Client: A tyrosine in one of the target's loops has binder side chains gathered around it. The target is RlpA, a probable endolytic peptidoglycan transglycosylase from Aquifex aeolicus: CSVKTSYKEKGRVYNGKCPEYAKVWVHYCPTKYAYTDRYQHLSKVKIVNPRNGKSVKISLRLNKKVRGICLPKRLKKYLGKPFLGKVYLLRCGENGVKKCPKYIRGYASWYGGKFHGRKTASGIRFNQHEYYAAHRYLPFGTLLEVKNLKNGRKVIVKVVDRGPYVRGRHLDLSYAAAKKLGMIRDGVIPFEAKVLRCGY

The starting design is an 89-residue minibinder: MRRRVLRAVRRLLRRFFGRNAERLFEAYREGAEEIMERLRGATAAELTEILLTHLEYVVLNIKGEIRVSERKLRRLKREFRRVVRRELR

Structure prediction before any mutation:
Amino acid sequence: CSVKTSYKEKGRVYNGKCPEYAKVWVHYCPTKYAYTDRYQHLSKVKIVNPRNGKSVKISLRLNKKVRGICLPKRLKKYLGKPFLGKVYLLRCGENGVKKCPKYIRGYASWYGGKFHGRKTASGIRFNQHEYYAAHRYLPFGTLLEVKNLKNGRKVIVKVVDRGPYVRGRHLDLSYAAAKKLGMIRDGVIPFEAKVLRCGY
Amino acid sequence: MRRRVLRAVRRLLRRFFGRNAERLFEAYREGAEEIMERLRGATAAELTEILLTHLEYVVLNIKGEIRVSERKLRRLKREFRRVVRRELR
Repeated sequence: CSVKTSYKEKGRVYNGKCPEYAKVWVHYCPTKYAYTDRYQHLSKVKIVNPRNGKSVKISLRLNKKVRGICLPKRLKKYLGKPFLGKVYLLRCGENGVKKCPKYIRGYASWYGGKFHGRKTASGIRFNQHEYYAAHRYLPFGTLLEVKNLKNGRKVIVKVVDRGPYVRGRHLDLSYAAAKKLGMIRDGVIPFEAKVLRCGY
Repeated sequence: MRRRVLRAVRRLLRRFFGRNAERLFEAYREGAEEIMERLRGATAAELTEILLTHLEYVVLNIKGEIRVSERKLRRLKREFRRVVRRELR
């Protein structure tokens, strides 16, 4: 926990599918890959069988029809018969291999107050007084240091929503972020943003 | 399920926006797919509202080119809830 705790509040996936630790039923399937209904697609975990202490580190493919974790049958001789596994998260989803650009550039606008209190595309409640942003494809939770190129002002925002969808627009900001940037009257400004942390 | 929801939304947009429907759907599709993927643990009611909020944002985001009355938007939202909630069951 640091003085910038608001920006380090998480390391977890918004949809709640990447617990850092969980007890999960482990069984075996006639498949090449490991599957789960409990983790984001291509998460990596360490699975420990508490009865014999044996473990494996393995990537899990999301499959909603699988209950718990289903491992390739070849691991049964090593790990033992089906067990309630201690599962430790090593990486949530593909985020560890997926990179955000270092910077983004374009034109930013801001949200009207109509969406205050409503849930965003990420599922969190939009608060126009927090420093939030919408972006078409950056991972939710990404932190951006946005610079208004007209006046040099900066603000740090978190990507929590998708959009904008107007041609020539690349970022949509909360009211508070837009106010901090001095852009309320302008409506639309040219910006450059540094990606401080790529989200999940 | 996701394909059924998207097909229903596309059909709904055609009813309300005619020739502008495809542009709105194109803008809506990717976000809607991501919402359904990330929030698959949400109830049908919760997911319907998030998907509707996203649609409303898309419609209003493009409003400079597509005129939408408050009455039309209210009707669209009502129909959206009925259709999408059914498809999410």

Consultant: That is target Y165, which touches binder A27, H54, Y57 and V58. All structures and outcomes here are computed, with no experiment behind them.

Client: In the first trial, what is the expected effect of swapping binder I to A at position 50 and N to Y at position 61?

Consultant: It is expected to diminish binding greatly. On helix 3, I50 rests against target K119, while N61 hydrogen-bonds to the backbone of target Y165 and V166. Alanine may lose the packing and tyrosine the bonds, but no reliable pose emerges to confirm either.

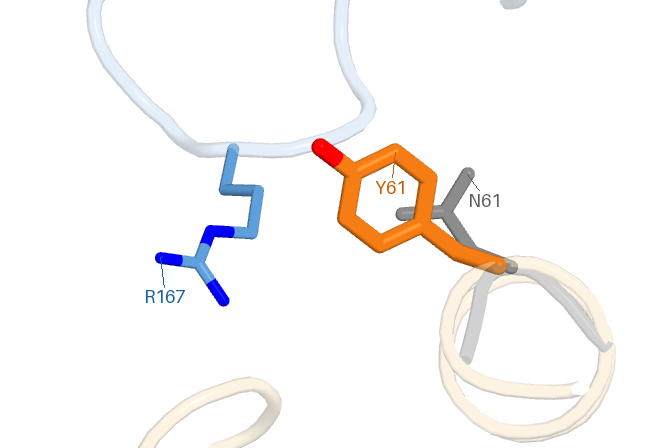
N to Y at position 61 near target R167, with the old side chain gray, the new one orange and target residues blue. Each close-up shows one of several predicted models, with close polar atoms joined by dashes; the text goes by what most predictions agree on, which may be fewer bonds.

Client: What do R to H at position 38 and L to E at position 60 do to binding?

Consultant: Nothing notable; predicted binding holds steady, so neither is kept. In a shifted pose, H38 keeps arginine's contact with target F140 and adds hydrogen bonds, including to E94. E60 replaces leucine's packing against target K114 with a salt bridge. Losses elsewhere, including binder N61's bond to target V166, may offset these gains.

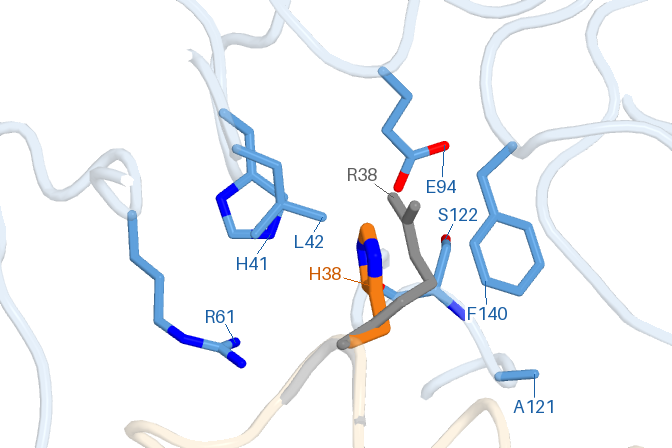
R to H at position 38, with target H41, R61, E94, S122 and F140.

Client: Up, down or flat: how do T to E at position 53 and H to N at position 54 affect binding?

Consultant: Sharply down, in the prediction. T53 touches target F115 and hydrogen-bonds to R118, and H54 lies against target Y165. The variant has no dependable pose; the added charge or the lost ring could be responsible.

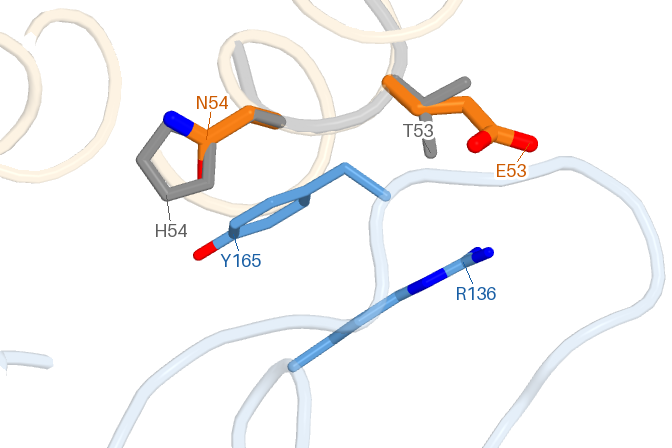
T to E at position 53 and H to N at position 54, with target R136 and Y165.

Client: Take A to L at position 27, T to E at position 53 and V to Y at position 58. A stronger binder than the running best, or a weaker one?

Consultant: A far weaker one, as modelled, with no trustworthy placement. A27 and V58 both meet target Y165, so larger side chains may crowd it, though E53 is again a suspect.

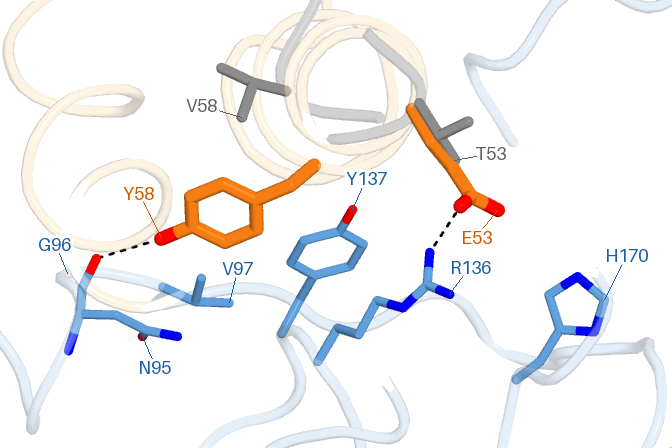
T to E at position 53 and V to Y at position 58, with target residues including R136, Y137 and H170.

Client: With E to F at position 34 and I to F at position 35, does binding match, exceed or fall short of the running best?

Consultant: It is predicted to fall far short. On helix 2, E34 forms a salt bridge with target R162, and I35 touches target A121. The rings cannot supply that bridge and may be too bulky, though their placement is uncertain.

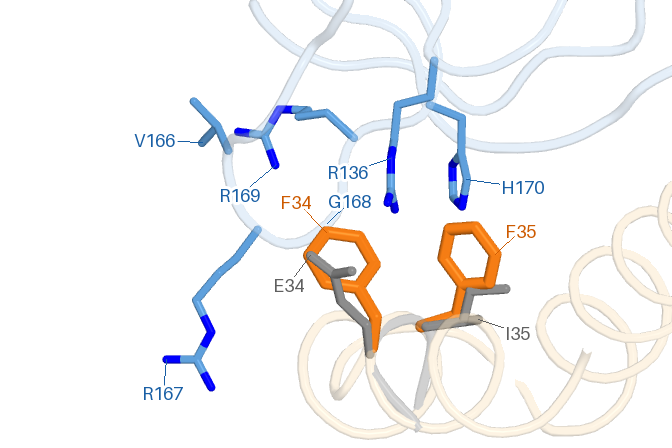
E to F at position 34 and I to F at position 35, with target R136 and V166 through H170.

Client: What should I expect from R to H at position 38 and Y to F at position 57?

Consultant: Expect greatly diminished binding, without a settled pose. Y57 nestles among target Y111, F115, G163, P164 and Y165 and hydrogen-bonds to D172. Phenylalanine's missing hydroxyl is the likelier cause, since H38 is tolerated alongside E60, but neither swap is tested alone.

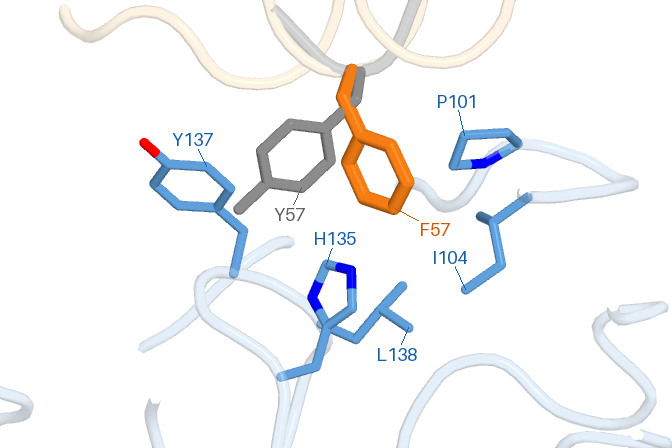
Y to F at position 57, with target residues including H135, Y137 and L138.

Client: What do A to W at position 27 and E to D at position 34 do?

Consultant: They weaken predicted binding severely. Tryptophan may not fit where alanine meets target Y165, and the shorter aspartate may reach target R162 poorly. No reliable pose separates these explanations.

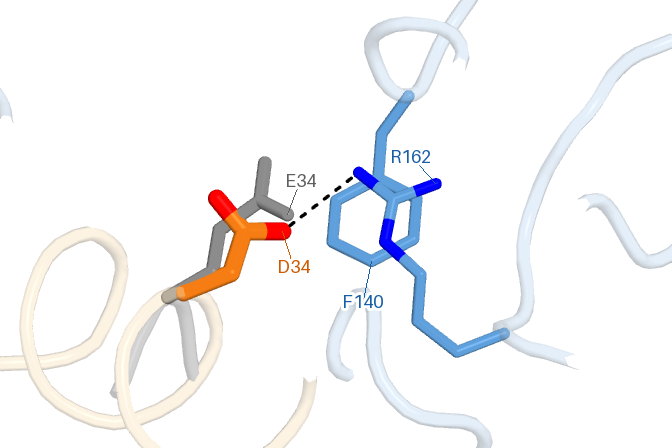
E to D at position 34, with target F140 and R162.

Client: Up, down or flat for R to N at position 38 with N to L at position 61?

Consultant: Far down, as computed, and the new contacts are uncertain. Asparagine may lose R38's packing against target F140, and leucine's side chain cannot reproduce N61's hydrogen bonds to the target backbone.

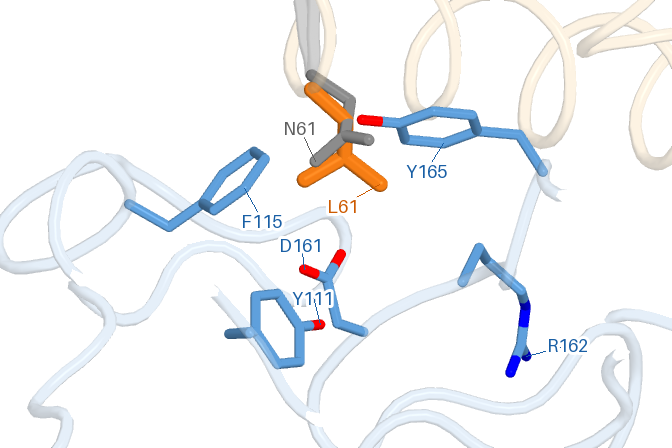
N to L at position 61, with target Y111, F115, D161, R162 and Y165.

Client: Do I to V at position 35 and T to M at position 53 make a stronger or weaker binder?

Consultant: A much weaker one is predicted, so the start remains the running best. Valine has less reach toward target A121, and methionine lacks threonine's hydroxyl for bonding to target R118. Either could matter, but there is no credible pose to check.

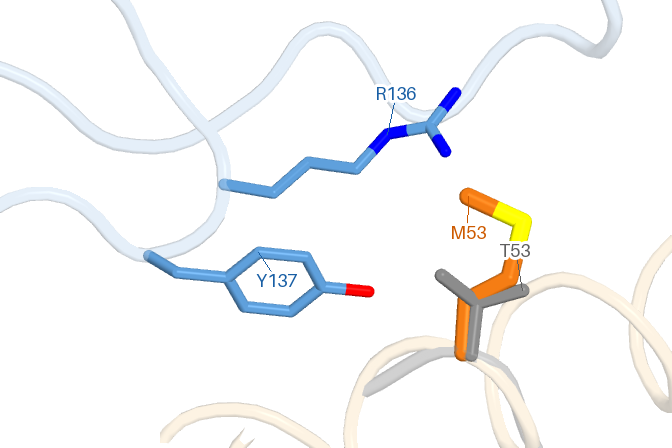
T to M at position 53, with target R136 and Y137.

Client: Does the trial with R to Y at position 38 and L to H at position 39 match, exceed or fall short of the running best?

Consultant: It exceeds it in predicted binding, and both swaps carry forward. As the pose shifts, Y38 keeps the contact with target F140 and adds Q40, C92 and S122. H39 touches target S122, as leucine does, but also hydrogen-bonds to the A121 backbone. Broader packing and that polar anchor plausibly help.

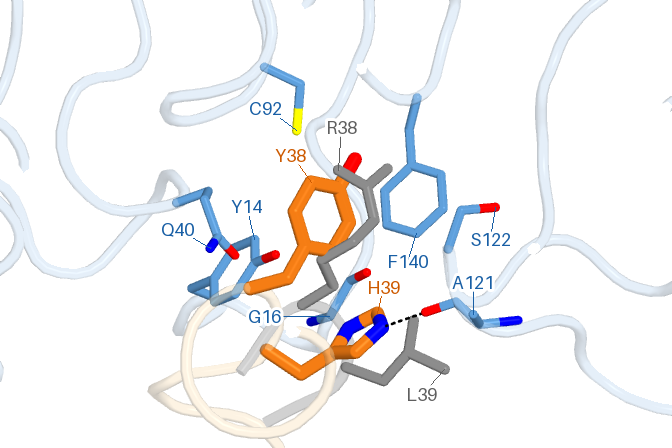
R to Y at position 38 and L to H at position 39, with target Q40, C92, A121, S122 and F140.

Client: What is the expected effect of I to E at position 35 and Y to I at position 38?

Consultant: Essentially none is expected, and neither is kept. The binder sits differently: position 35 leaves target A121 for a salt bridge with K158 and a hydrogen bond to Y200, while I38 trades tyrosine's partners for target G123 and I124. The new contacts seem to balance the old.

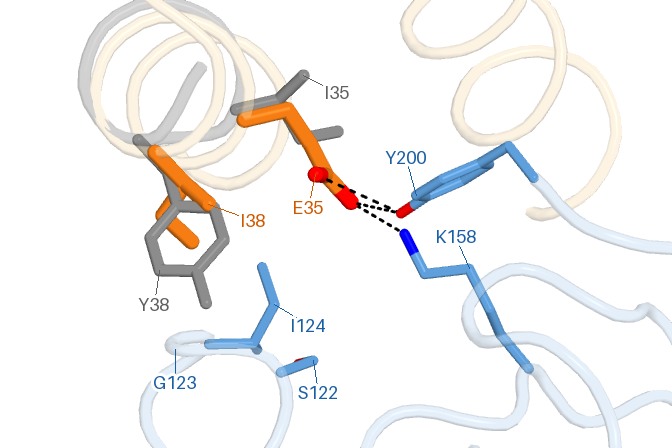
I to E at position 35 and Y to I at position 38, with target G123, I124, K158 and Y200.

Client: What do T to N at position 53 and I to L at position 62 do to binding?

Consultant: They strengthen it greatly in the prediction, and both join the running best. N53 keeps threonine's packing against target R118 and adds a hydrogen bond to the K119 backbone. Position 62 moves from target Y165 to V166. A short, neutral amide may suit position 53 better than glutamate or methionine, though L62 could share the credit.

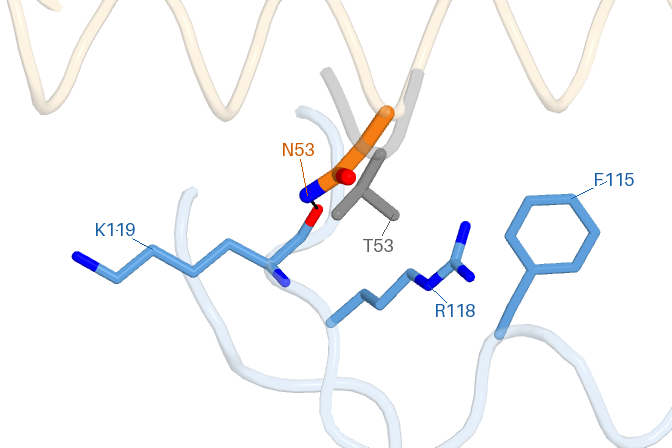
T to N at position 53, with target F115, R118 and K119.

Client: Up, down or flat for H to R at position 39 and L to W at position 60?

Consultant: Flat, as modelled, so neither stays. With the pose shifted, R39 touches target G123 and loses histidine's bond to A121. W60 keeps target F115 but exchanges K114 for Y111. Aromatic packing may compensate for the lost bond.

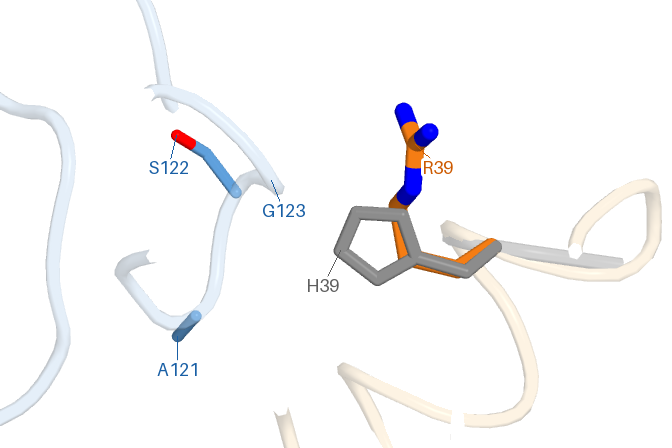
H to R at position 39, with target A121, S122 and G123.

Client: Stronger or weaker with G to A at position 31, E to R at position 37 and E to D at position 46?

Consultant: Much stronger, by prediction, and all three are kept. G31 only grazes target Y165, whereas A31 rests against target R162, as does binder H54 in the shifted pose. R37 has no lasting partner, but replacing glutamate may relieve repulsion from target E94. Position 46 goes from no stable contact to brushing target K119. Alanine may also steady helix 2, but no swap is isolated.

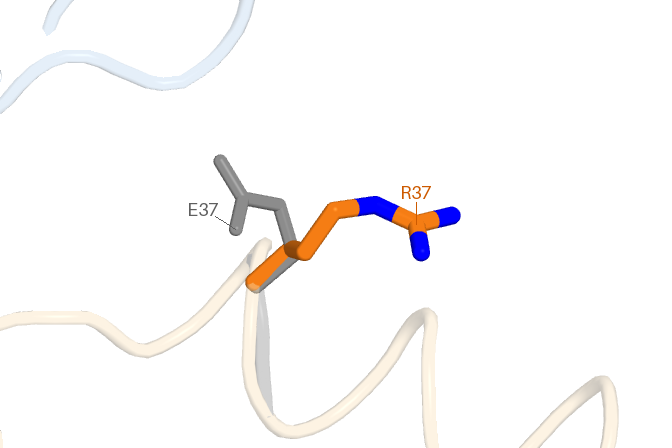
E to R at position 37, with no target residue close enough to draw.

Client: With E to R at position 56 and N to Y at position 61, does binding match, exceed or fall short of the running best?

Consultant: Computed binding falls far short, with no convincing pose. E56 forms a salt bridge with target R118, which arginine would probably repel, and tyrosine again removes the amide suited to the target's Y165 and V166 backbone.

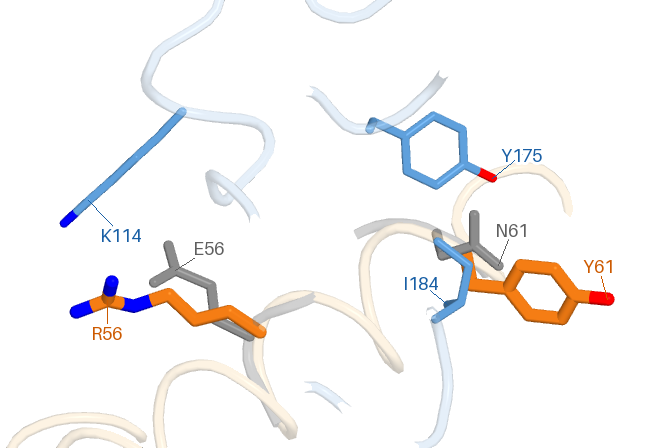
E to R at position 56 and N to Y at position 61, with target K114, Y175 and I184.

Client: Which design is best overall?

Consultant: The one carrying A31, R37, Y38, H39, D46, N53 and L62. It has a confidently modelled interface and is predicted to bind far better than the start: MRRRVLRAVRRLLRRFFGRNAERLFEAYREAAEEIMRYHRGATAADLTEILLNHLEYVVLNLKGEIRVSERKLRRLKREFRRVVRRELR

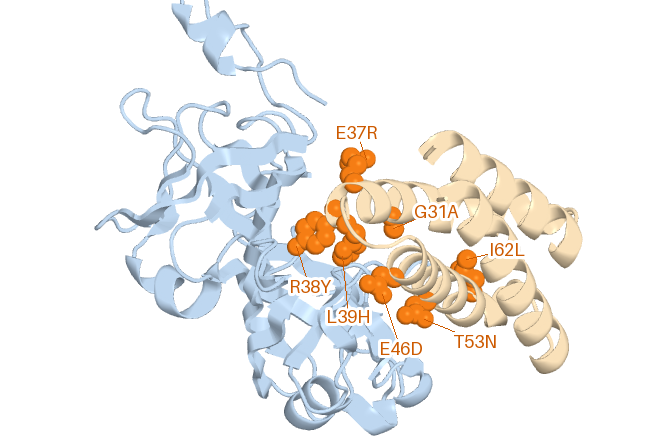
The final complex, with the target pale blue, the binder pale orange and side chains that differ from the start as orange spheres.

Client: What does this target want from a binder?

Consultant: The predictions favor surrounding target Y165 with compact A27 and V58, the rings of H54 and Y57, and nonpolar L62, with Y57 also bonding to target D172. They favor polar side chains that bond to the target's backbone: H39 to A121, N53 to K119, and N61 to Y165 and V166. Acidic E34 and E56 pair with target R162 and R118, while small A31 fits against R162. Y38 covers target F140, although positions 38, 39 and 60 accept some alternatives.

They disfavor bulk at binder positions 27 and 58, long side chains at 53, and replacing E34, E56, Y57 or N61. Because every trial combines swaps, these preferences for single positions remain inferences.